Researcher: A methionine flanked by glutamates marks the site on our target, a bacterial PIN domain-containing protein. The binder is a helical minibinder of 77 residues.

Target: MILVDSNILLDIITDDPVWYGWSLDQLDSATLLGPLYINDVIYAEISVRYDRIEDLDEMLAETGVSLMPIPREALFLAGKVFGQYRKSGGTRSAVLPDFFIGAHAAVGSLTLLTRNTSRFRTYFKSVTLISPAAE

Starting binder: DEEEEEFLERLLALLARIAEKTKDEETRERIYRLMEKLREKDWRPYLPFLVVFFHLHGGGDEFRRFDDEYREYKRRR

Backbone model:
């Protein structure tokens, strides 16, 4: 089961000049590996590109990408990990989307497809990532 | 512009080919509804989901060729 991070979808949607090709290739390959999911936070992040809720919901239904709700265990973990972030010198005053996404992957034992990896590797070390090669 | 419309028509032709080959009436009807939506809306936001769709139903190689050509067209603009 593969959780698809917002940045993968947005790279394609916005025709990102650097990452479009990589994100498309990885999404294409990930479809062969297993079922694809997005969660509530990812849904919210991509929703800015759709005029109506029906447009996004119908596309998910027609293509078989599933919306998976974030379980309460992952919400709780995201809060705890945010605490660790603050203790380590993090300056953000609210839980970042990446903490919800990483916590969901950890609790659900999901593989996370993402191109932006540093927080996930730092705070969610148990999560299997499909990500760009190390620079 | 007219080249953008030509690319959309090529995408719709790929979908129509799948609809003609499928034996499942419900799937065929879903494809036709998808095609109408792509004509009515900005179709760019749907591309990531179409990647998934073509893998599930066939036509992935043809979609990749379409995408390669569309990206080349955009680079020239």
């Amino acid at each position: 089961m593969i959780l698809v991070d917002s940045n993968i979808l947005l790279d394609i949607i916005t025709d990102d000049p650097v990452w479009y090709g990589w994100s498309l290739d990885q999404l294409d390959s990930a479809t062969l590996l297993g079922p694809l999911y997005i969660n509530d936070v990812i849904y919210a992040e991509i929703s800015v590109r759709y005029d109506r809720i029906e447009d996004l919901d119908e596309m998910l239904a027609e293509t078989g990408v599933s919306l998976m709700p974030i379980p309460r265990e992952a919400l709780f973990l995201a809060g705890k990990v945010f605490g660790q972030y603050r203790k380590s010198g993090g300056t953000r005053s609210a839980v970042l989307p990446d903490f919800f996404i990483g916590a969901h992957a950890a609790v659900g034992s999901l593989t996370l497809l993402t191109r932006n990896t540093s927080r996930f590797r730092t705070y969610f070390k148990s999560v299997t990532l499909i990500s760009p090669a190390a620079e | 512009d007219e080249e953008e419309e030509e690319f959309l028509e090529r995408l719709l032709a790929l979908l129509a080919r799948i609809a003609e080959k499928t034996k499942d009436e419900e799937t065929r009807e879903r494809i036709y509804r998808l095609m109408e939506k792509l004509r009515e809306k900005d179709w760019r936001p749907y591309l990531p989901f179409l990647v998934v769709f073509f893998h599930l139903h066939g036509g992935g190689d043809e979609f990749r060729r379409f995408d390669d050509e569309y990206r080349e067209y955009k680079r020239r603009r």

Modeller: Every structure and binding effect I describe comes from computation, not measurement.

Researcher: Binder Arg64, in helix 4, forms salt bridges with target Asp25 and Asp28. Does p.Arg64Tyr weaken predicted binding?

Modeller: No, it looks unaffected, and the parent sequence stays. The tyrosine rests against target Leu24 and Asp28 and hydrogen-bonds to Asp25, which may offset the lost charge pairing.

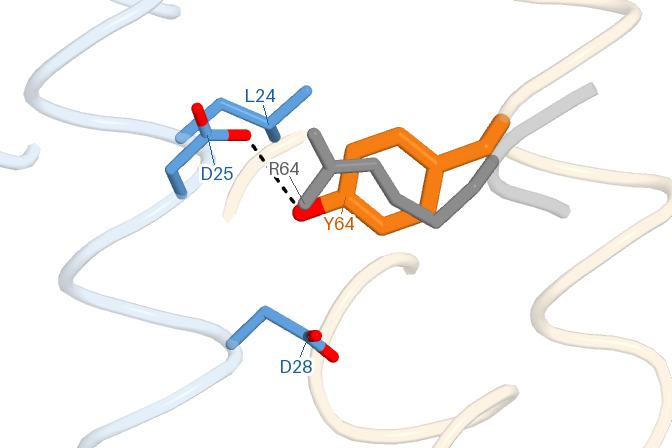
The p.Arg64Tyr edit, with the old side chain gray, the new one orange, and target Leu24, Asp25 and Asp28 blue. Dashes in these pictures mark polar contacts in a single prediction; a bond that most other predictions lack is treated as absent in the text.

Researcher: Binder Phe49, in helix 3, sits among target Leu56, Met59, Leu60, Thr63 and Val65. Binder Asp67, in helix 4, hydrogen-bonds to target Tyr20 and touches Leu24. Would p.Phe49Trp + p.Asp67Trp count as affinity-maturing?

Modeller: No, it erodes predicted affinity and is dropped. No reliable pose emerges. Tryptophan may be too bulky for the phenylalanine's pocket, but either edit could be responsible.

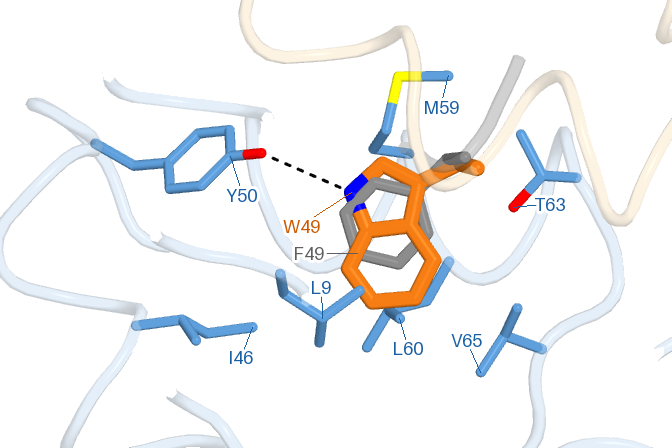
The p.Phe49Trp edit among target residues including Tyr50, Met59 and Leu60.

Researcher: Binder Lys74, in helix 4, pairs with target Asp15, and Phe49 fills that hydrophobic pocket. With p.Phe49Ile + p.Lys74Ile, does the binder become less sticky?

Modeller: Yes, it is predicted to be less sticky, so neither edit stays. Its placement is uncertain. Isoleucine might underfill the pocket, and removing the lysine forfeits a salt bridge.

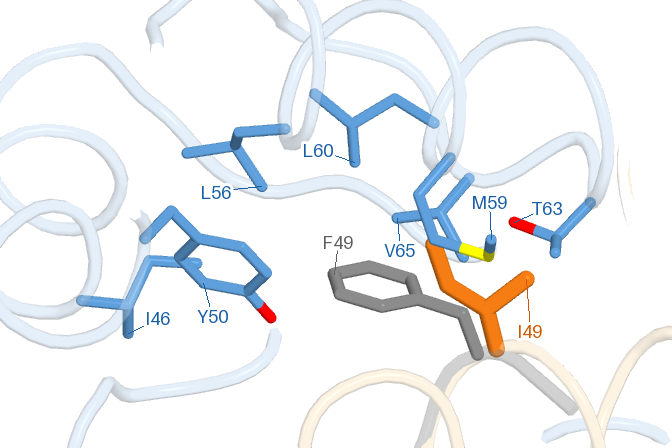
The p.Phe49Ile edit laid onto the earlier pose, near target Leu56, Met59 and Leu60.

Researcher: Binder Leu34, in helix 2, leans on target Met59, as Phe49 does. Would p.Leu34Glu + p.Phe49Glu be a step backward?

Modeller: Yes, modelled binding worsens, and the parent sequence stands. The geometry is unresolved, but carboxylates plausibly suit neither a greasy patch nor its acidic rim.

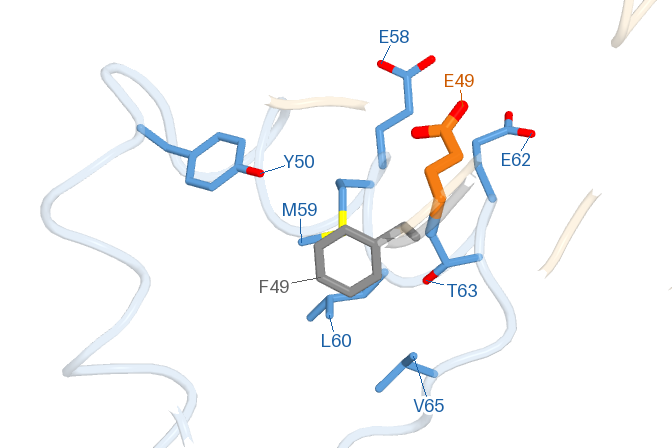
The p.Phe49Glu edit near target Glu58, Met59, Leu60 and Glu62.

Researcher: Binder Glu3, in helix 1, has no lasting target contact, while Asp67 meets target Tyr20 and Leu24. Is binding diminished in p.Glu3Asp + p.Asp67Phe?

Modeller: No, predicted binding is about the same, and the edits are not kept. Binder Asp3 stays off the interface. Phe67 lies against target Ile12, Tyr20 and Leu24, and binder Val52 and His55 gain contacts with target Thr31. Added packing may simply balance the lost hydrogen bond to Tyr20.

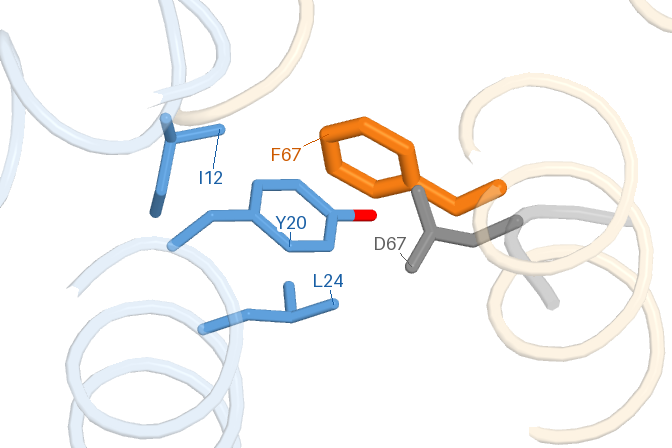
The p.Asp67Phe edit with target Ile12, Tyr20 and Leu24.

Researcher: Binder Arg71, in helix 4, lies against target Tyr20. Tell me plainly whether p.Arg71Asp helps or harms binding.

Modeller: It harms predicted binding and is discarded. Without a dependable pose, I can only infer that aspartate is too short to cover the ring and brings unwelcome negative charge near target Asp15.

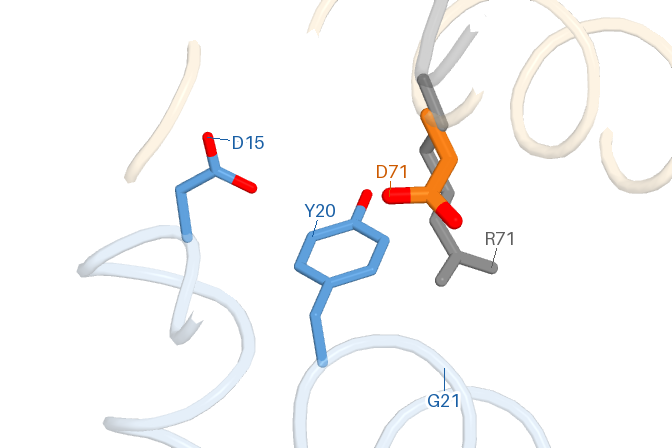
The p.Arg71Asp edit with target Asp15, Tyr20 and Gly21.

Researcher: Binder His55, in helix 3, hydrogen-bonds to the side chain and backbone of target Asp28 and touches Thr31 and Leu32. Does p.His55Arg weaken binding?

Modeller: No, it strengthens predicted binding and enters the parent sequence. Arginine keeps those neighbours and forms a salt bridge with Asp28, probably the source of the gain. The pose also shifts: binder Lys37 trades target Asp55 for Glu62, binder Lys41 pairs with target Glu58, and binder Leu34 leaves target Met59.

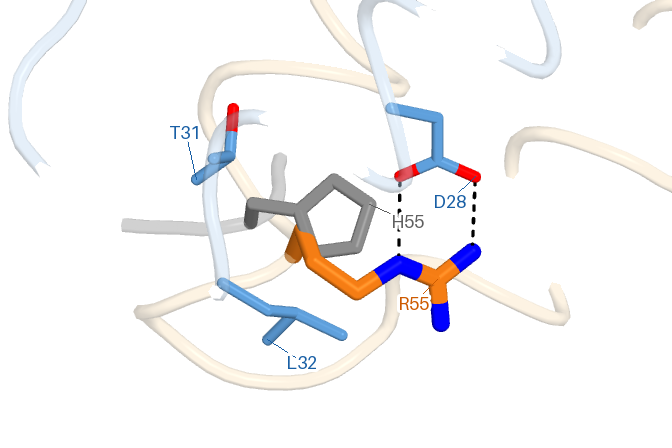
The p.His55Arg edit with target Asp28, Thr31 and Leu32.

Researcher: The binder's own Leu56, in helix 3, only grazes target Thr31 and Leu32. Would p.Leu56Tyr mature affinity?

Modeller: No, computed affinity erodes, so leucine stays. Tyrosine hardly reaches Thr31, while binder Arg55 loses its packing against Thr31 and Leu32. The ring seems to disturb its neighbour while adding little.

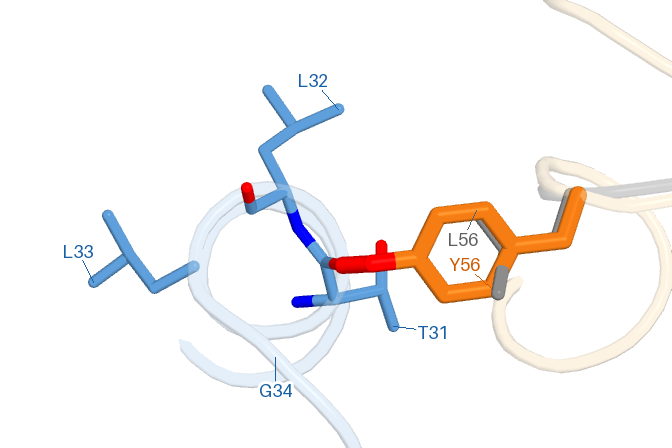
The p.Leu56Tyr edit near target Thr31, Leu32 and Leu33.

Researcher: Binder Leu15, in helix 1, makes no persistent target contact, and Asp67 now touches just target Tyr20, keeping its hydrogen bond. Does p.Leu15Met + p.Asp67His make the binder less sticky?

Modeller: No, it is predicted to be far stickier, and both edits join the parent sequence. His67 keeps the hydrogen bond and also reaches target Leu24. Binder Val51 gains contact with Leu24 too, and binder Arg64 regains its bridge to target Asp28. Histidine may succeed by combining ring packing with hydrogen bonding. Met15 remains off the interface, but its contribution cannot be separated.

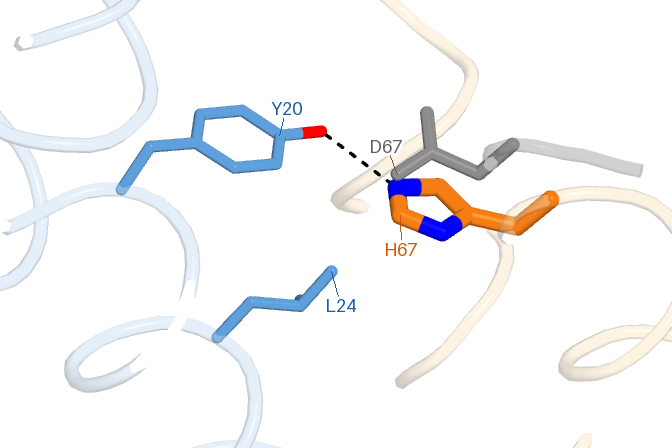
The p.Asp67His edit with target Tyr20 and Leu24.

Researcher: Binder Lys37, in helix 2, forms salt bridges with target Glu58 and Glu62. Would p.Lys37Arg be a step backward?

Modeller: No, in predicted binding it is more like standing still, and lysine stays. Arginine makes the same bridges, suggesting that either positive side chain serves.

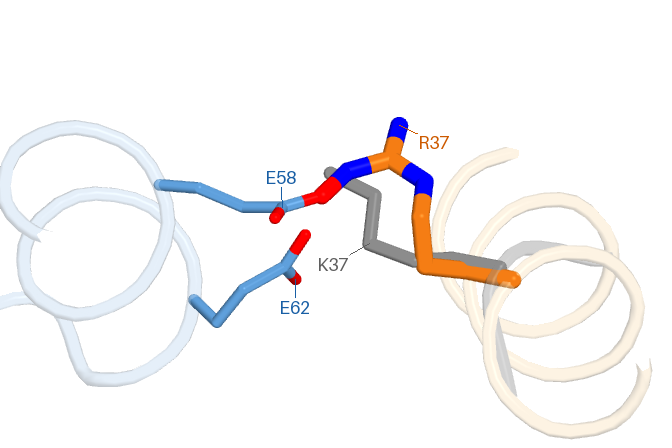
The p.Lys37Arg edit with target Glu58 and Glu62.

Researcher: Binder Asp1, at the chain's tip, has no stable partner on the target. Is binding diminished in p.Asp1Ser?

Modeller: No, modelled binding is undiminished but no better, so the parent sequence holds. Serine finds no partner either. A bridge appears between binder Arg30 and target Glu62, with no evident link to the edit.

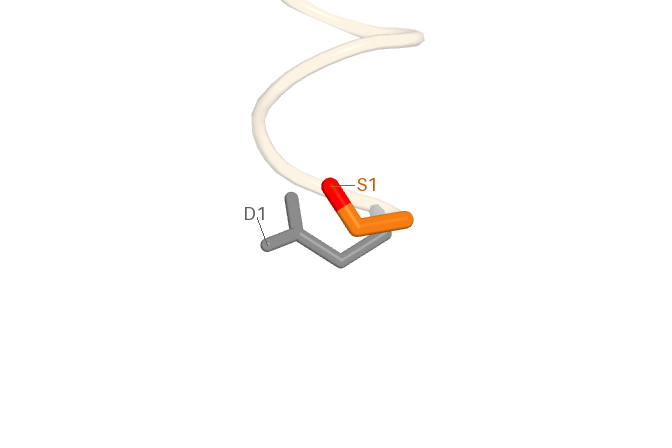
The p.Asp1Ser edit, with the old binder laid onto the new pose and no target residue near enough to draw.

Researcher: Binder Val52, in helix 3, touches target Leu27, while binder Arg55 pairs with target Asp28 and lies along Thr31 and Leu32. Tell me plainly whether p.Val52Arg + p.Arg55Glu helps or harms.

Modeller: It greatly harms predicted binding and is rejected. No trustworthy pose results. Arginine may bury a charge among hydrophobic residues, and glutamate may repel Asp28.

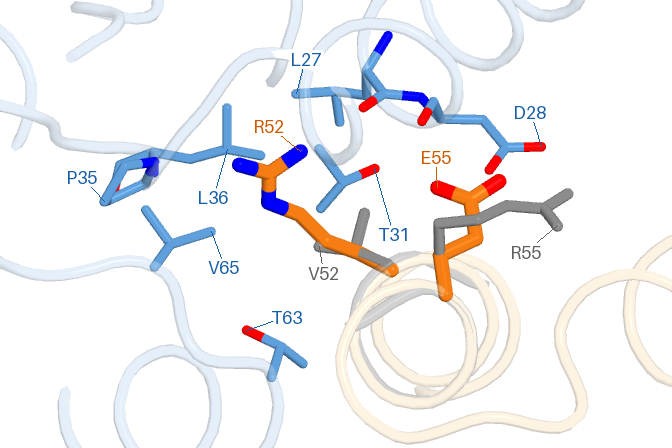
The p.Val52Arg + p.Arg55Glu edits laid onto the earlier pose, near target Leu27, Asp28 and Thr31.

Researcher: Binder Leu56 now rests on target Thr31, and binder Arg64 bridges target Asp25 and Asp28 while touching Leu24. Does p.Leu56Gln + p.Arg64Gln weaken binding?

Modeller: Yes, predicted binding falls sharply, and the pair is dropped. In a shifted pose, Gln56 only brushes target Thr63 and Gly64, and Gln64 scarcely meets Asp28. The lost salt bridges are a plausible cause, despite new ones from binder Arg30 and Arg33 to target Glu62.

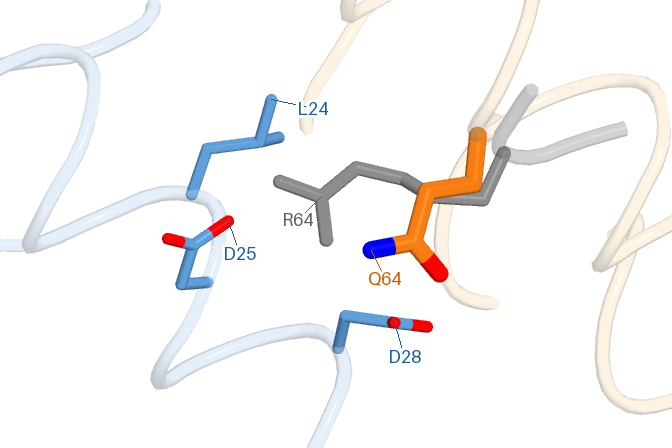
The p.Arg64Gln edit with target Leu24, Asp25 and Asp28.

Researcher: With binder Val52 against target Leu27 and binder Arg64 at those aspartates, would p.Val52Phe + p.Arg64Tyr be affinity-maturing?

Modeller: No, expected affinity erodes badly, and the parent sequence stays. The pose is undetermined. Tyr64 alone is tolerated in the starting design, which suggests crowding by Phe52, although Arg64 may matter more in this parent sequence.

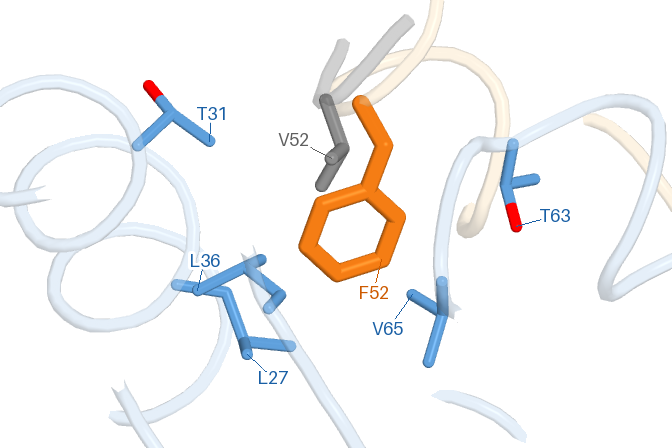
The p.Val52Phe edit near target Leu27, Leu36 and Val65.

Researcher: Binder Lys37 pairs with target Glu58 and Glu62, and binder Phe53, in helix 3, touches target Thr63. With p.Lys37Gln + p.Phe53Met, is the binder less sticky?

Modeller: Yes, far less sticky by prediction, so neither is kept. Gln37 offers only a hydrogen bond to Glu58, Met53 touches Glu62 and Thr63, and binder Val51 loses target Leu24 and Asp28. The missing charge may be costly, but so may the missing ring.

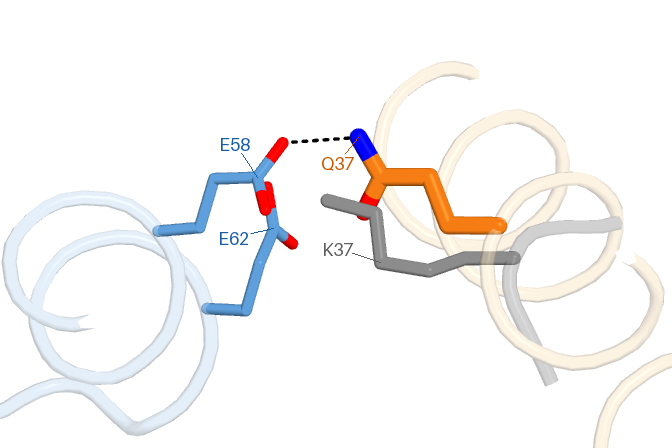
The p.Lys37Gln edit with target Glu58 and Glu62.

Researcher: Take binder Val52 on target Leu27 again, and binder Arg64 on target Leu24, Asp25 and Asp28. Would p.Val52Ile + p.Arg64Gln be a step backward?

Modeller: Yes, computed binding worsens greatly, and the parent sequence holds. There is no reliable pose to inspect. Both variants carrying Gln64 fare badly, casting suspicion on that edit without isolating it.

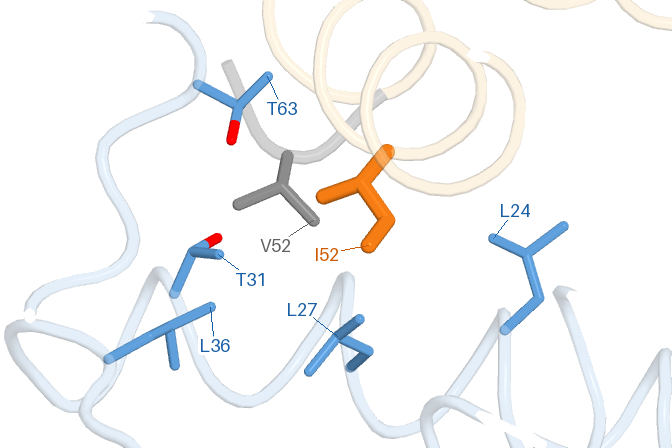
The p.Val52Ile edit near target Leu24, Leu27 and Leu36.

Researcher: Binder Val52 and Leu56 touch target Leu27 and Thr31, respectively. Is binding diminished in p.Val52Ile + p.Leu56Gln?

Modeller: No, predicted binding is enhanced, and both edits are carried forward. Ile52 reaches target Leu36 and Thr63 as well as Leu27. Gln56 keeps Thr31 and hydrogen-bonds to the backbone of Thr63. The pose shifts, pairing binder Arg30 with target Glu62 but bringing binder Glu4 near the like-charged target Asp15. Fuller packing and the new hydrogen bond may both help. Since each edit fares badly alongside Gln64, losing Arg64 now looks the likelier cause of those setbacks.

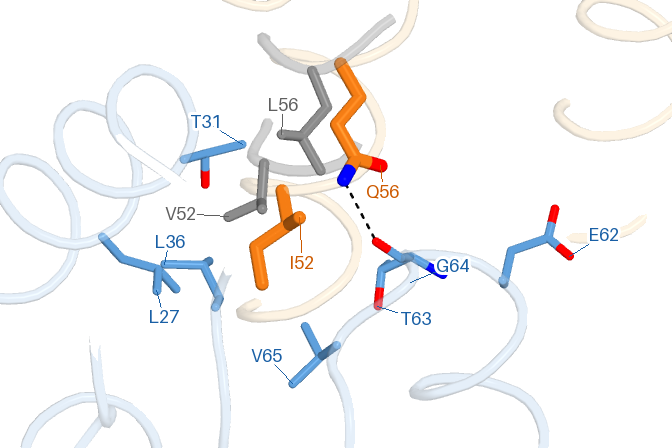
The p.Val52Ile + p.Leu56Gln edits near target Leu27, Thr31, Leu36 and Thr63.

Researcher: Which design comes out best overall?

Modeller: The one carrying p.Leu15Met + p.Val52Ile + p.His55Arg + p.Leu56Gln + p.Asp67His. It has a confidently modelled interface and is predicted to bind far better than the start.

Final binder: DEEEEEFLERLLALMARIAEKTKDEETRERIYRLMEKLREKDWRPYLPFLVIFFRQHGGGDEFRRFHDEYREYKRRR

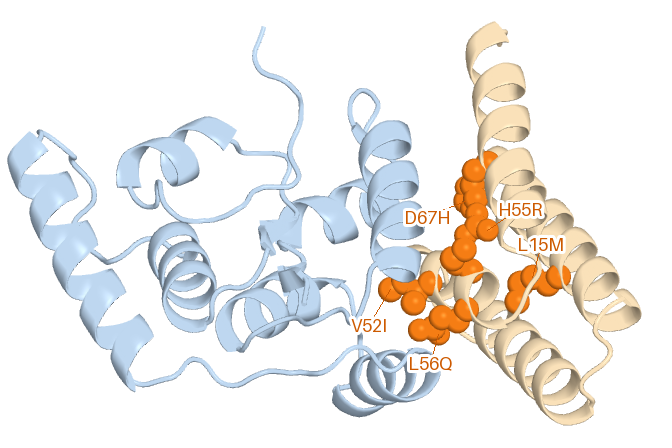
The whole final complex, with the target pale blue, the binder pale orange and side chains that differ from the start as orange spheres.

Researcher: What does this target want from a binder?

Modeller: The predictions favor a hydrophobic centre with positive charges around it. On binder helix 3, Pro45, Tyr46, Pro48, Phe49, Val51 and Ile52 cover the target's nonpolar surface, including Ile12, Leu27, Tyr50 and Met59. Around them, binder Arg55 and Arg64 meet target Asp28, with Arg64 also reaching Asp25, while binder Arg30 and Lys37 meet target Glu62 and Glu58. Side chains that both pack and hydrogen-bond appear to suit binder positions 56 and 67, and binder Arg71 supplies a long side chain against target Tyr20.

The predictions disfavor aspartate at binder position 71 and tyrosine at 56. Less certainly, because the evidence comes from paired edits, they argue against replacing Phe49, placing a ring or charge at 52, putting acids at 34 or 55, and trading the charge at 37 or 64 for glutamine.